Nanobody Designs Against a DUF3805 Protein

Target, a DUF3805 domain-containing protein from Gammaproteobacteria: MQMLETDWWTIELPPEWEAEQDDEVVVIEDEDGVSCIEISSLVREDGVVSDADLAGFSLDLREEGHTSRPVSVGAWRGELFVHDDAEHHWREWFLRQGGHFVYIAYHCLLEHKHMDDAAVDEILATLEPRNAA

Starting nanobody: QVQLVESGGGSVQPGGSLRLSCVVSGYTSRIKYYGWFRQVPGKGLEWVSGINKMFGNTYYADSVKGRFTISQDNAKNTVYLQMNSLKPEDTAMYYCAASDRLLYRGGGYDYWGKGTQVTVSS

Predicted complex (target, then binder):
């Protein structure tokens, strides 16, 4: 296990998963190229991230008819959208903890659907906010 | 299933300004980044600017920083590139692009427009 540290959060990765960071965005892929996890985040300095904030960030998905379910991922809570398009299977999380917001998009080709679900869930369970205010 | 249509190109003298627009249609819920690229004939494609659709963070190539501004109006599904203090070396075909991936602000975009020509000459 290797810890990846950003200014906003930390996550633990198994050795077969590699990450690239570009500013506020982190892309995590397994070495077999089956699965991709993309994480973007935002920190509010003077308050908490609200359910209204989450609804605003997910508006496009809801307007296109996608539905969500409430979830908890470690210390984070929020909403999960699960849906397929013509080529890919998607799991998209809109999560908050205090003043922290993270958006997580997992995707794989439809033919690989569910192959890495347990590994992805285990990785995301290690996601923790940094510098809690 | 995502289409991008650029407009606003044209001819202008050095020091002038142009505003490019890119109207996006189709299933936009998966789009994570918009970008502008440009290409001089016989040269490679150059990334100019990008914007994170969800958070609105903006990014620029060093050659345009301070002169160009990318923006978006998600209610209209439109991306803009305001180009000020134009120079002859800005002459190129400008392309709007969109990506389903968060990390591809410097390349690897999935959807492309047909381009709009910008010509800066005395």
């Amino acid at each position: 296990m290797q810890m990846l540290e950003t200014d906003w959060w930390t996550i633990e990765l198994p050795p077969e998963w590699e990450a690239e960071q570009d500013d506020e965005v982190v892309v995590i892929e397994d070495e077999d190229g089956v699965s991709c996890i993309e994480i973007s985040s935002l920190v509010r300095e003077d308050g908490v991230v609200s359910d209204a904030d989450l609804a605003g960030f997910s508006l496009d998905l809801r307007e296109e008819g996608h539905t969500s379910r409430p979830v908890s991922v470690g210390a984070w809570r929020g909403e999960l959208f699960v849906h397929d398009d013509a080529e890919h299977h998607w799991r998209e999380w809109f999560l908050r903890q205090g003043g922290h917001f993270v958006y997580i998009a997992y995707h794989c080709l439809l033919e690989h659907k569910h192959m890495d679900d347990a590994a992805v869930d285990e990785i995301l369970a290690t996601l923790e906010p940094r510098n809690a205010a | 299933q995502v289409q991008l249509v650029e407009s606003g190109g044209g001819s202008v003298q050095p020091g002038g300004s142009l505003r490019l627009s890119c109207v996006v249609s189709g299933y936009t819920s998966r789009i994570k980044y918009y970008g502008w690229f440009r290409q001089v004939p016989g040269k490679g494609l150059e990334w100019v600017s990008g914007i994170n659709k969800m958070f609105g963070n903006t990014y620029y190539a060093d050659s345009v920083k301070g002169r160009f501004t990318i923006s978006q109006d998600n209610a209209k599904n439109t991306v803009y590139l305001q180009m000020n203090s134009l120079k002859p070396e800005d002459t190129a075909m400008y392309y709007c692009a969109a990506s389903d991936r968060l990390l591809y602000r410097g390349g690897g975009y999935d959807y492309w427009g047909k381009g709009t020509q910008v010509t800066v000459s005395s």

The site spans several strands, adjoining loops and a helix. Its acidic residues include D22, E24, E38, D60, E64 and D85, and its aromatic ones include F57, F101 and Y103. Both chains are numbered sequentially, without an antibody scheme.

Every structure and outcome here is computed, and none is measured. Each design changes the reference, meaning the best nanobody so far, which at first is the starting sequence.

Design 1. We begin with D100→I/L103→R, both in CDR3. The starting nanobody has no reliable pose, so neither old residue has a known partner. The pair is predicted to be harmless but no real gain, and is not kept. I100 grazes target W90, while R103 lies against target V27 and forms a salt bridge with E29. These contacts apparently add too little.

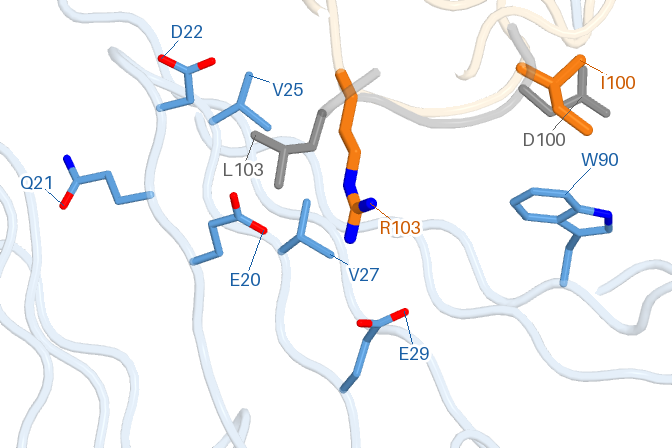
D100→I and L103→R near target V27, E29 and W90, with old side chains gray, new ones orange and target residues blue. In every panel, a dashed line is a polar contact in that particular model; the text counts only contacts that most of the models share.

Design 2. R30→S/F55→Y/L103→R makes a change in each CDR, again with no earlier contacts to consult. This combination is predicted to be harmful, and we set it aside. The model still cannot place the nanobody with confidence, so contacts offer no explanation.

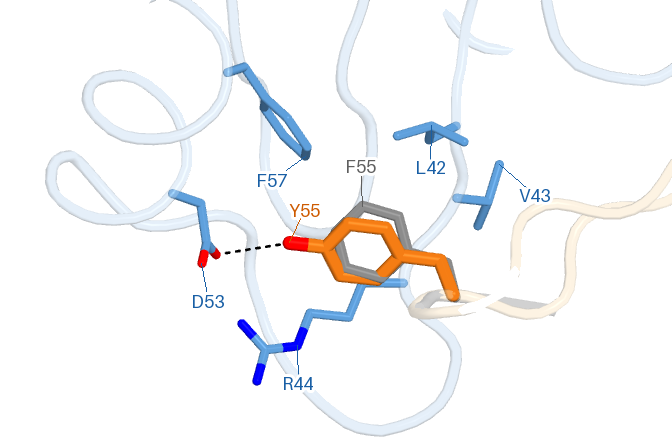
F55→Y near target L42, V43 and F57, with the old binder laid onto the new pose.

Design 3. T28→I/M54→I/D100→I puts an isoleucine into each CDR of the still unplaced starting nanobody. It is predicted to be very helpful and becomes the reference. The I28 backbone hydrogen-bonds to target E64, I54 rests on target Y103, and I100 brushes W90. Branched hydrocarbon suits an aromatic surface, and losing an aspartate may ease repulsion from this acidic site, but no change can be credited alone.

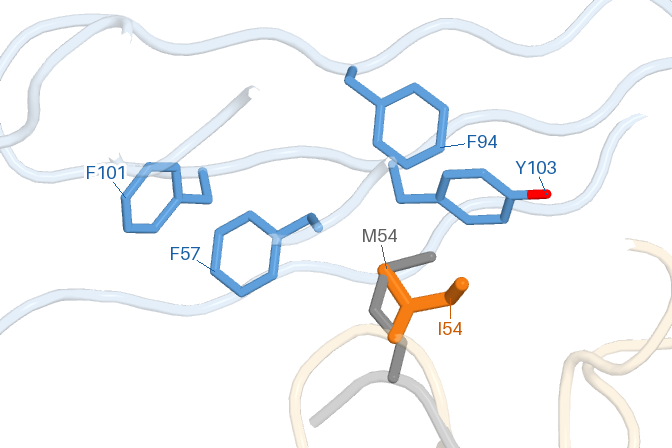
M54→I beside target F57, F94, F101 and Y103.

Design 4. Next comes N52→Y/I54→F/L103→Y. In CDR2, N52 hydrogen-bonds to target S40 and I54 contacts target Y103, while L103 in CDR3 touches target V27. The set is predicted to be very harmful. No dependable pose remains, perhaps because the rings crowd spaces that smaller side chains had filled.

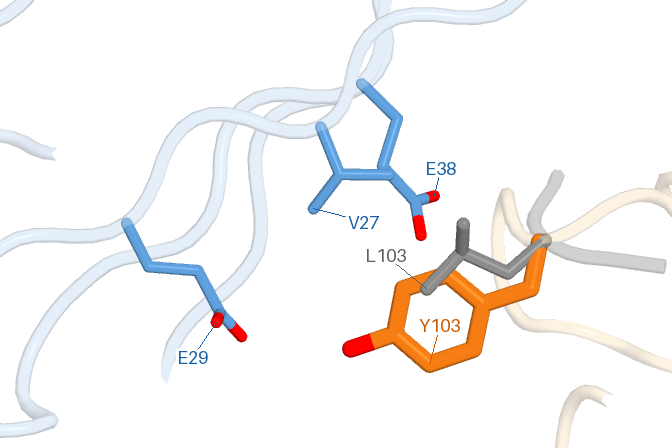
L103→Y near target V27, E29 and E38, with the variant laid onto the reference pose.

Design 5. In R30→A/L102→Y, the arginine has a salt bridge with target D85. The leucine nestles among target V25, E38, S40 and Y103, with its backbone bonded to E38. Together the changes are predicted to be severely harmful, and the pose becomes uncertain. Alanine cannot pair with an acid, and tyrosine may be too large for the leucine's seat; either could matter.

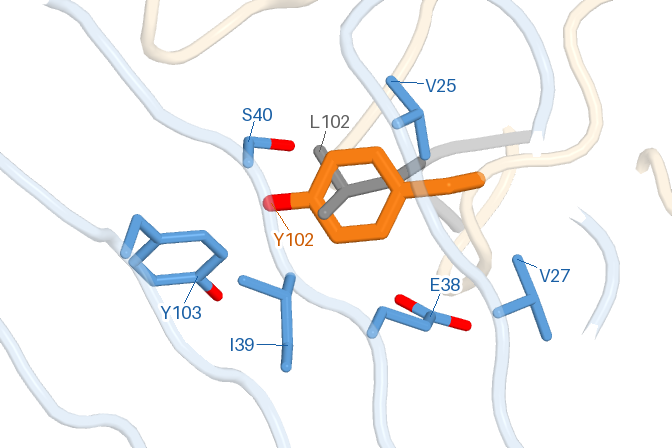
L102→Y among target V25, E38, S40 and Y103.

Design 6. S29→G/I54→V/L102→V shortens a side chain in each CDR. S29 touches D60 and L61 on the target helix and hydrogen-bonds to E64 through side chain and backbone. I54 and L102 both meet target Y103. The trimming is predicted to be strongly harmful, leaving no trustworthy pose. Losing a hydroxyl and hydrophobic bulk together plausibly loosens the whole fit.

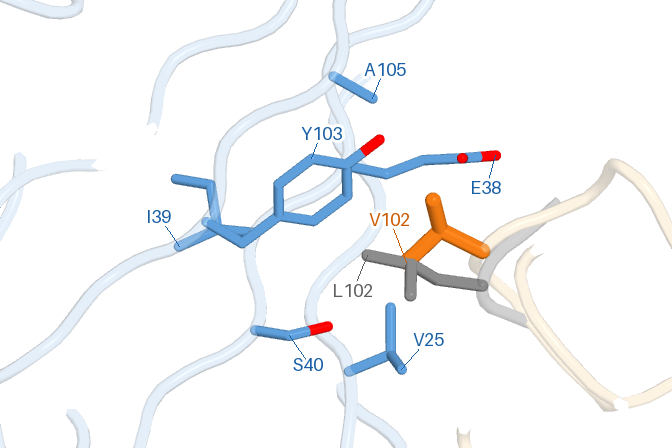
L102→V beside target V25, E38, I39 and Y103.

Design 7. R30→S/Y33→T stays within CDR1, where R30 pairs with target D85 and Y33 has no lasting target contact. This is predicted to be helpful, and both changes enter the reference. S30 hydrogen-bonds to D85, while T33 remains out of contact. Binder Y27 now lies against target E64 and D85 and hydrogen-bonds to H66, although binder R101 leaves target H107. The smaller residues may let CDR1 settle closer, and the salt bridge at position 30 appears dispensable.

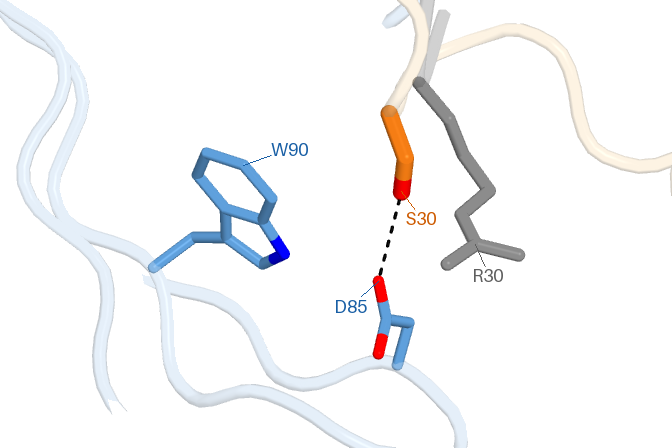
R30→S next to target D85 and W90.

Design 8. Consider F55→Y/L102→F. F55 in CDR2 is surrounded by target S40, S41, L42, F57, F101, V102 and Y103, and L102 lies on the strand from E38 to S40. The prediction is that this pair is very harmful. Y55 hydrogen-bonds to target E24, S40 and the S41 backbone, but loses target V102 and Y103. F102 keeps most of the leucine's contacts, though binder L103 loses its backbone bond to E38. The hydroxyl may draw the ring out of its hydrophobic pocket, or the larger F102 may shift CDR3.

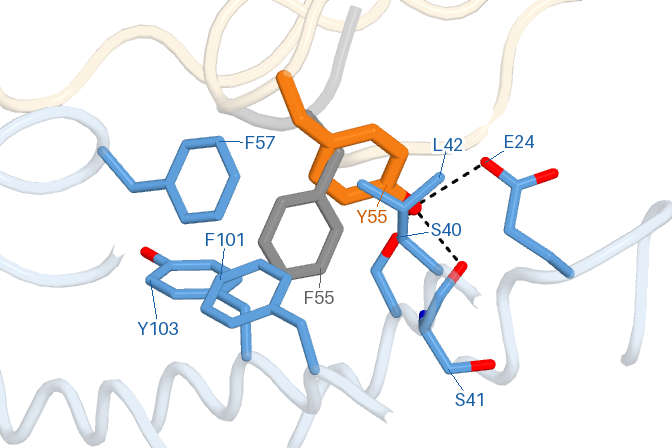
F55→Y among target E24, S40, L42, F57 and F101.

Design 9. With S29→T/R101→K, we alter the serine bonded to target E64 and the CDR3 arginine that bridges target E29 and E38. The changes are predicted to be harmless, and the reference stands. T29 retains only target L61, and binder I28 also loses its bond to E64. K101 touches target E38 and H107 without salt bridges. The contacts do not explain why these losses cost so little.

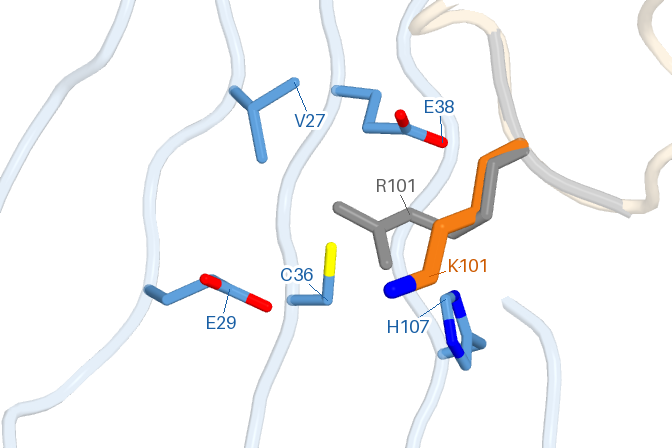
R101→K near target E29, E38 and H107.

Design 10. I28→V/L102→V removes a carbon from each residue. I28 leans on target D60, and L102 reaches V25, E38, I39, S40 and Y103. Here the changes are predicted to be harmful. Both valines keep their backbone hydrogen bonds, but V28 loses D60 and binder V102 loses I39 and S40. Binder S30 also releases D85. Valine seems too short at one or both positions.

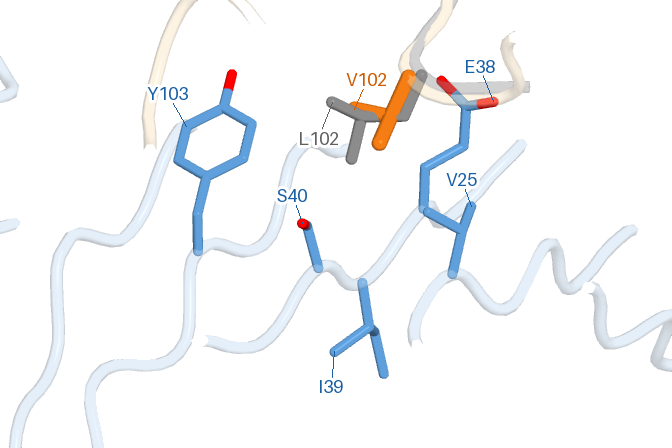
L102→V against target V25, E38, I39, S40 and Y103.

Design 11. The changes are N57→T/R101→G. N57 in CDR2 touches target E24, and R101 has its salt bridges to E29 and E38. This pair is predicted to be harmless, without earning a place in the reference. T57 and G101 only skim E24 and E38, respectively. Binder Y59 leaves target D23 and binder L103 loses its bond to E38, while binder R105 gains a salt bridge with D23. That may compensate, but as in design 9, the R101 bridges look expendable.

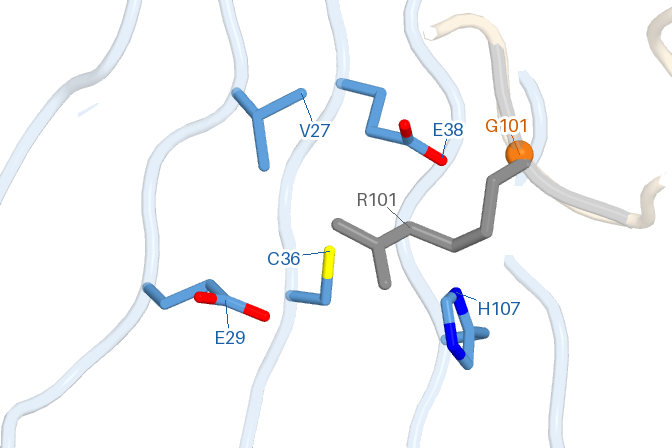
R101→G near target E29, C36 and E38.

Design 12. N52→S/F55→Q involves the asparagine bonded to target S40 and the phenylalanine enclosed beside it. A strongly harmful effect is predicted. S52 makes no lasting contact. Q55 bonds to S40 and touches target L42 and F101, but loses the rest of the pocket. Binder I54 picks up target F57 and F94, yet a polar amide probably cannot replace the ring's packing.

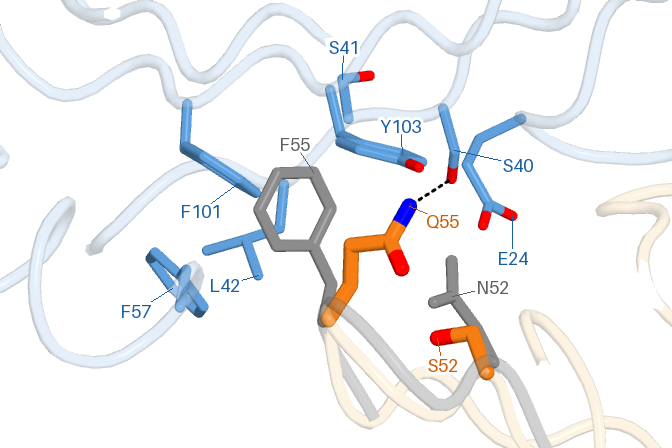
N52→S and F55→Q near target S40, L42, F57 and F101.

Design 13. Now take S30→K/I54→L, where S30 bonds to target D85 and I54 sits on target Y103. These changes are predicted to be harmful. K30 forms a salt bridge with D85, and L54 adds target F57. However, binder N52 loses S40, and binder F55 loses target V102 and Y103. Leucine's different branching may displace its neighbors, outweighing the new contacts.

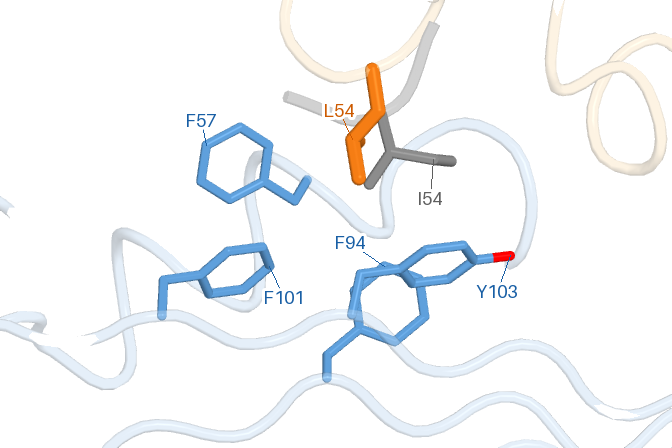
I54→L beside target F57, F94, F101 and Y103.

Design 14. K53→Y/I54→E changes adjacent CDR2 residues, the lysine paired with target D60 and the isoleucine on target Y103. It is predicted to be very harmful, and no convincing pose emerges. Removing a positive charge and adding a negative one probably suits this acidic site poorly, especially when the carboxylate would face aromatic rings.

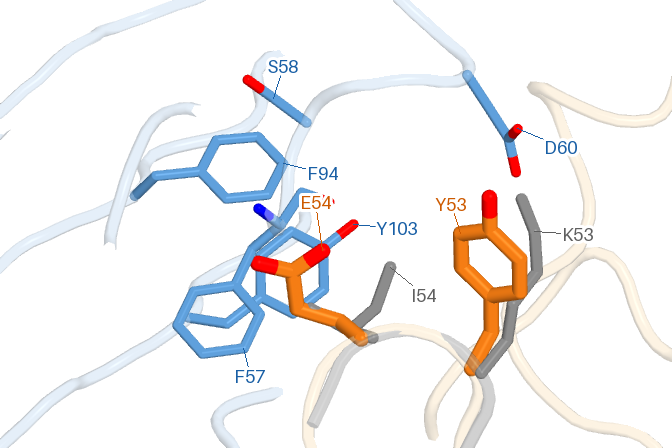
K53→Y and I54→E near target F57, D60 and Y103, with the variant laid onto the reference pose.

Design 15. S30→D/I54→T/R105→L replaces the partners of target D85 and Y103, along with a CDR3 arginine that bridges target D22. The combination is predicted to be severely harmful. D30 bonds to target W90 but sits close to the like charges of D85 and E92. T54 touches target F57 instead of Y103, L105 has no steady partner, and CDR1 loses its hydrogen bonds to E64. Charge repulsion is a likely contributor, though it is not isolated.

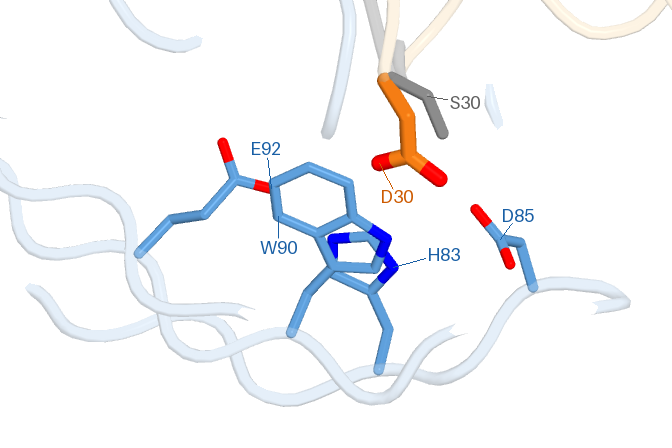
S30→D among target H83, D85, W90 and E92.

Design 16. In N57→H/L103→R, the asparagine touches target E24, and the leucine touches V27 with its backbone bonded to E38. The pair is predicted to be helpful and gives us a new reference. H57 keeps E24 and adds a hydrogen bond to the target S41 backbone. R103 preserves the leucine's contacts without forming a salt bridge. The added bond may help, as may extra positive charge near an acidic surface.

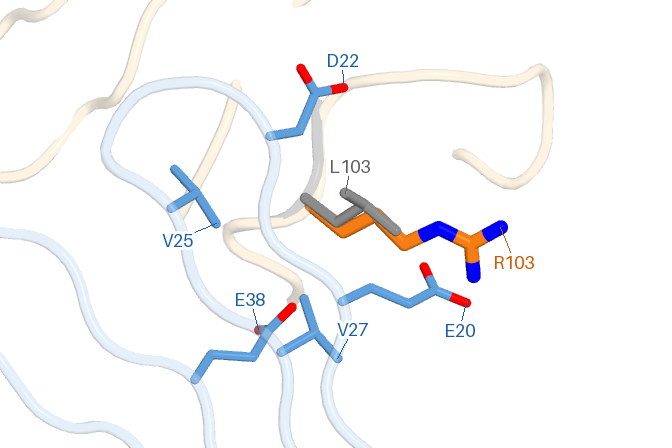
L103→R near target D22, V25, V27 and E38.

Design 17. F55→D/L102→F changes the ring in the pocket of target L42, F57 and F101, and the leucine on target E38, I39, S40 and Y103. This is predicted to be very harmful. D55 bonds to S40, but gives up the packing and approaches the like charge of E24. F102 trades I39 for V25, while binder H57 and R103 lose their bonds to S41 and E38. An acid in a hydrophobic pocket is the likelier problem, although F102 may contribute.

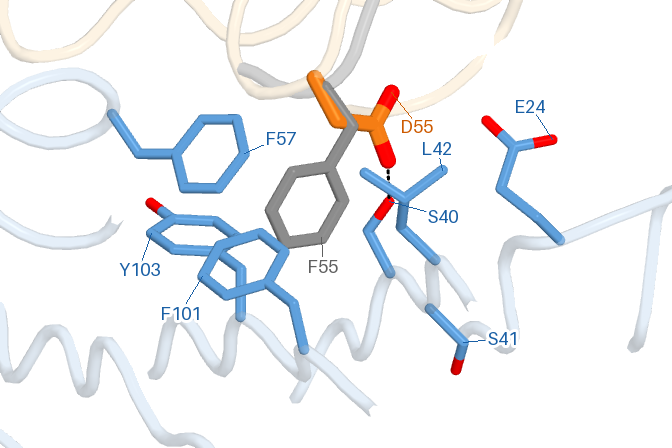
F55→D among target E24, S40, L42, F57 and F101.

The best overall is design 16, which carries T28→I/R30→S/Y33→T/M54→I/N57→H/D100→I/L103→R. It has a confidently modelled interface and is predicted to bind far better than the start.

Final nanobody: QVQLVESGGGSVQPGGSLRLSCVVSGYISSIKTYGWFRQVPGKGLEWVSGINKIFGHTYYADSVKGRFTISQDNAKNTVYLQMNSLKPEDTAMYYCAASIRLRYRGGGYDYWGKGTQVTVSS

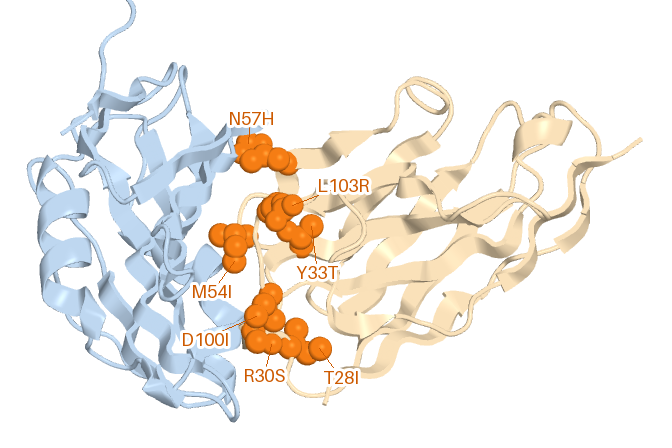
The final complex, with the target pale blue, the binder pale orange and the changed side chains as orange spheres.

So what does this target want? Since changes always come in groups, each preference is an inference. The predictions favor a hydrophobic core, with binder F55 in the pocket lined by target L42, F57, F101 and Y103, and binder I54 and L102 against that same tyrosine. Once a pose is established, every design replacing one of these fares worse.

Around the core, they favor hydrogen bonding. Binder N52 and H57 engage target S40 and S41, the backbone at 102 and 103 holds target E38, and Y27, I28 and S29 meet the target around E64. A small, neutral serine suits position 30. Positive side chains suit the rim, where binder K32, K53 and R105 pair with target E92, D60 and D22, while position 101 tolerates losing its salt bridges.

The predictions argue against acids at binder positions 30, 54 and 55, polar replacements for F55, and either shrinking or enlarging I54 and L102. On this surface, they rarely favor a new hydrogen bond or salt bridge that comes at the expense of core packing.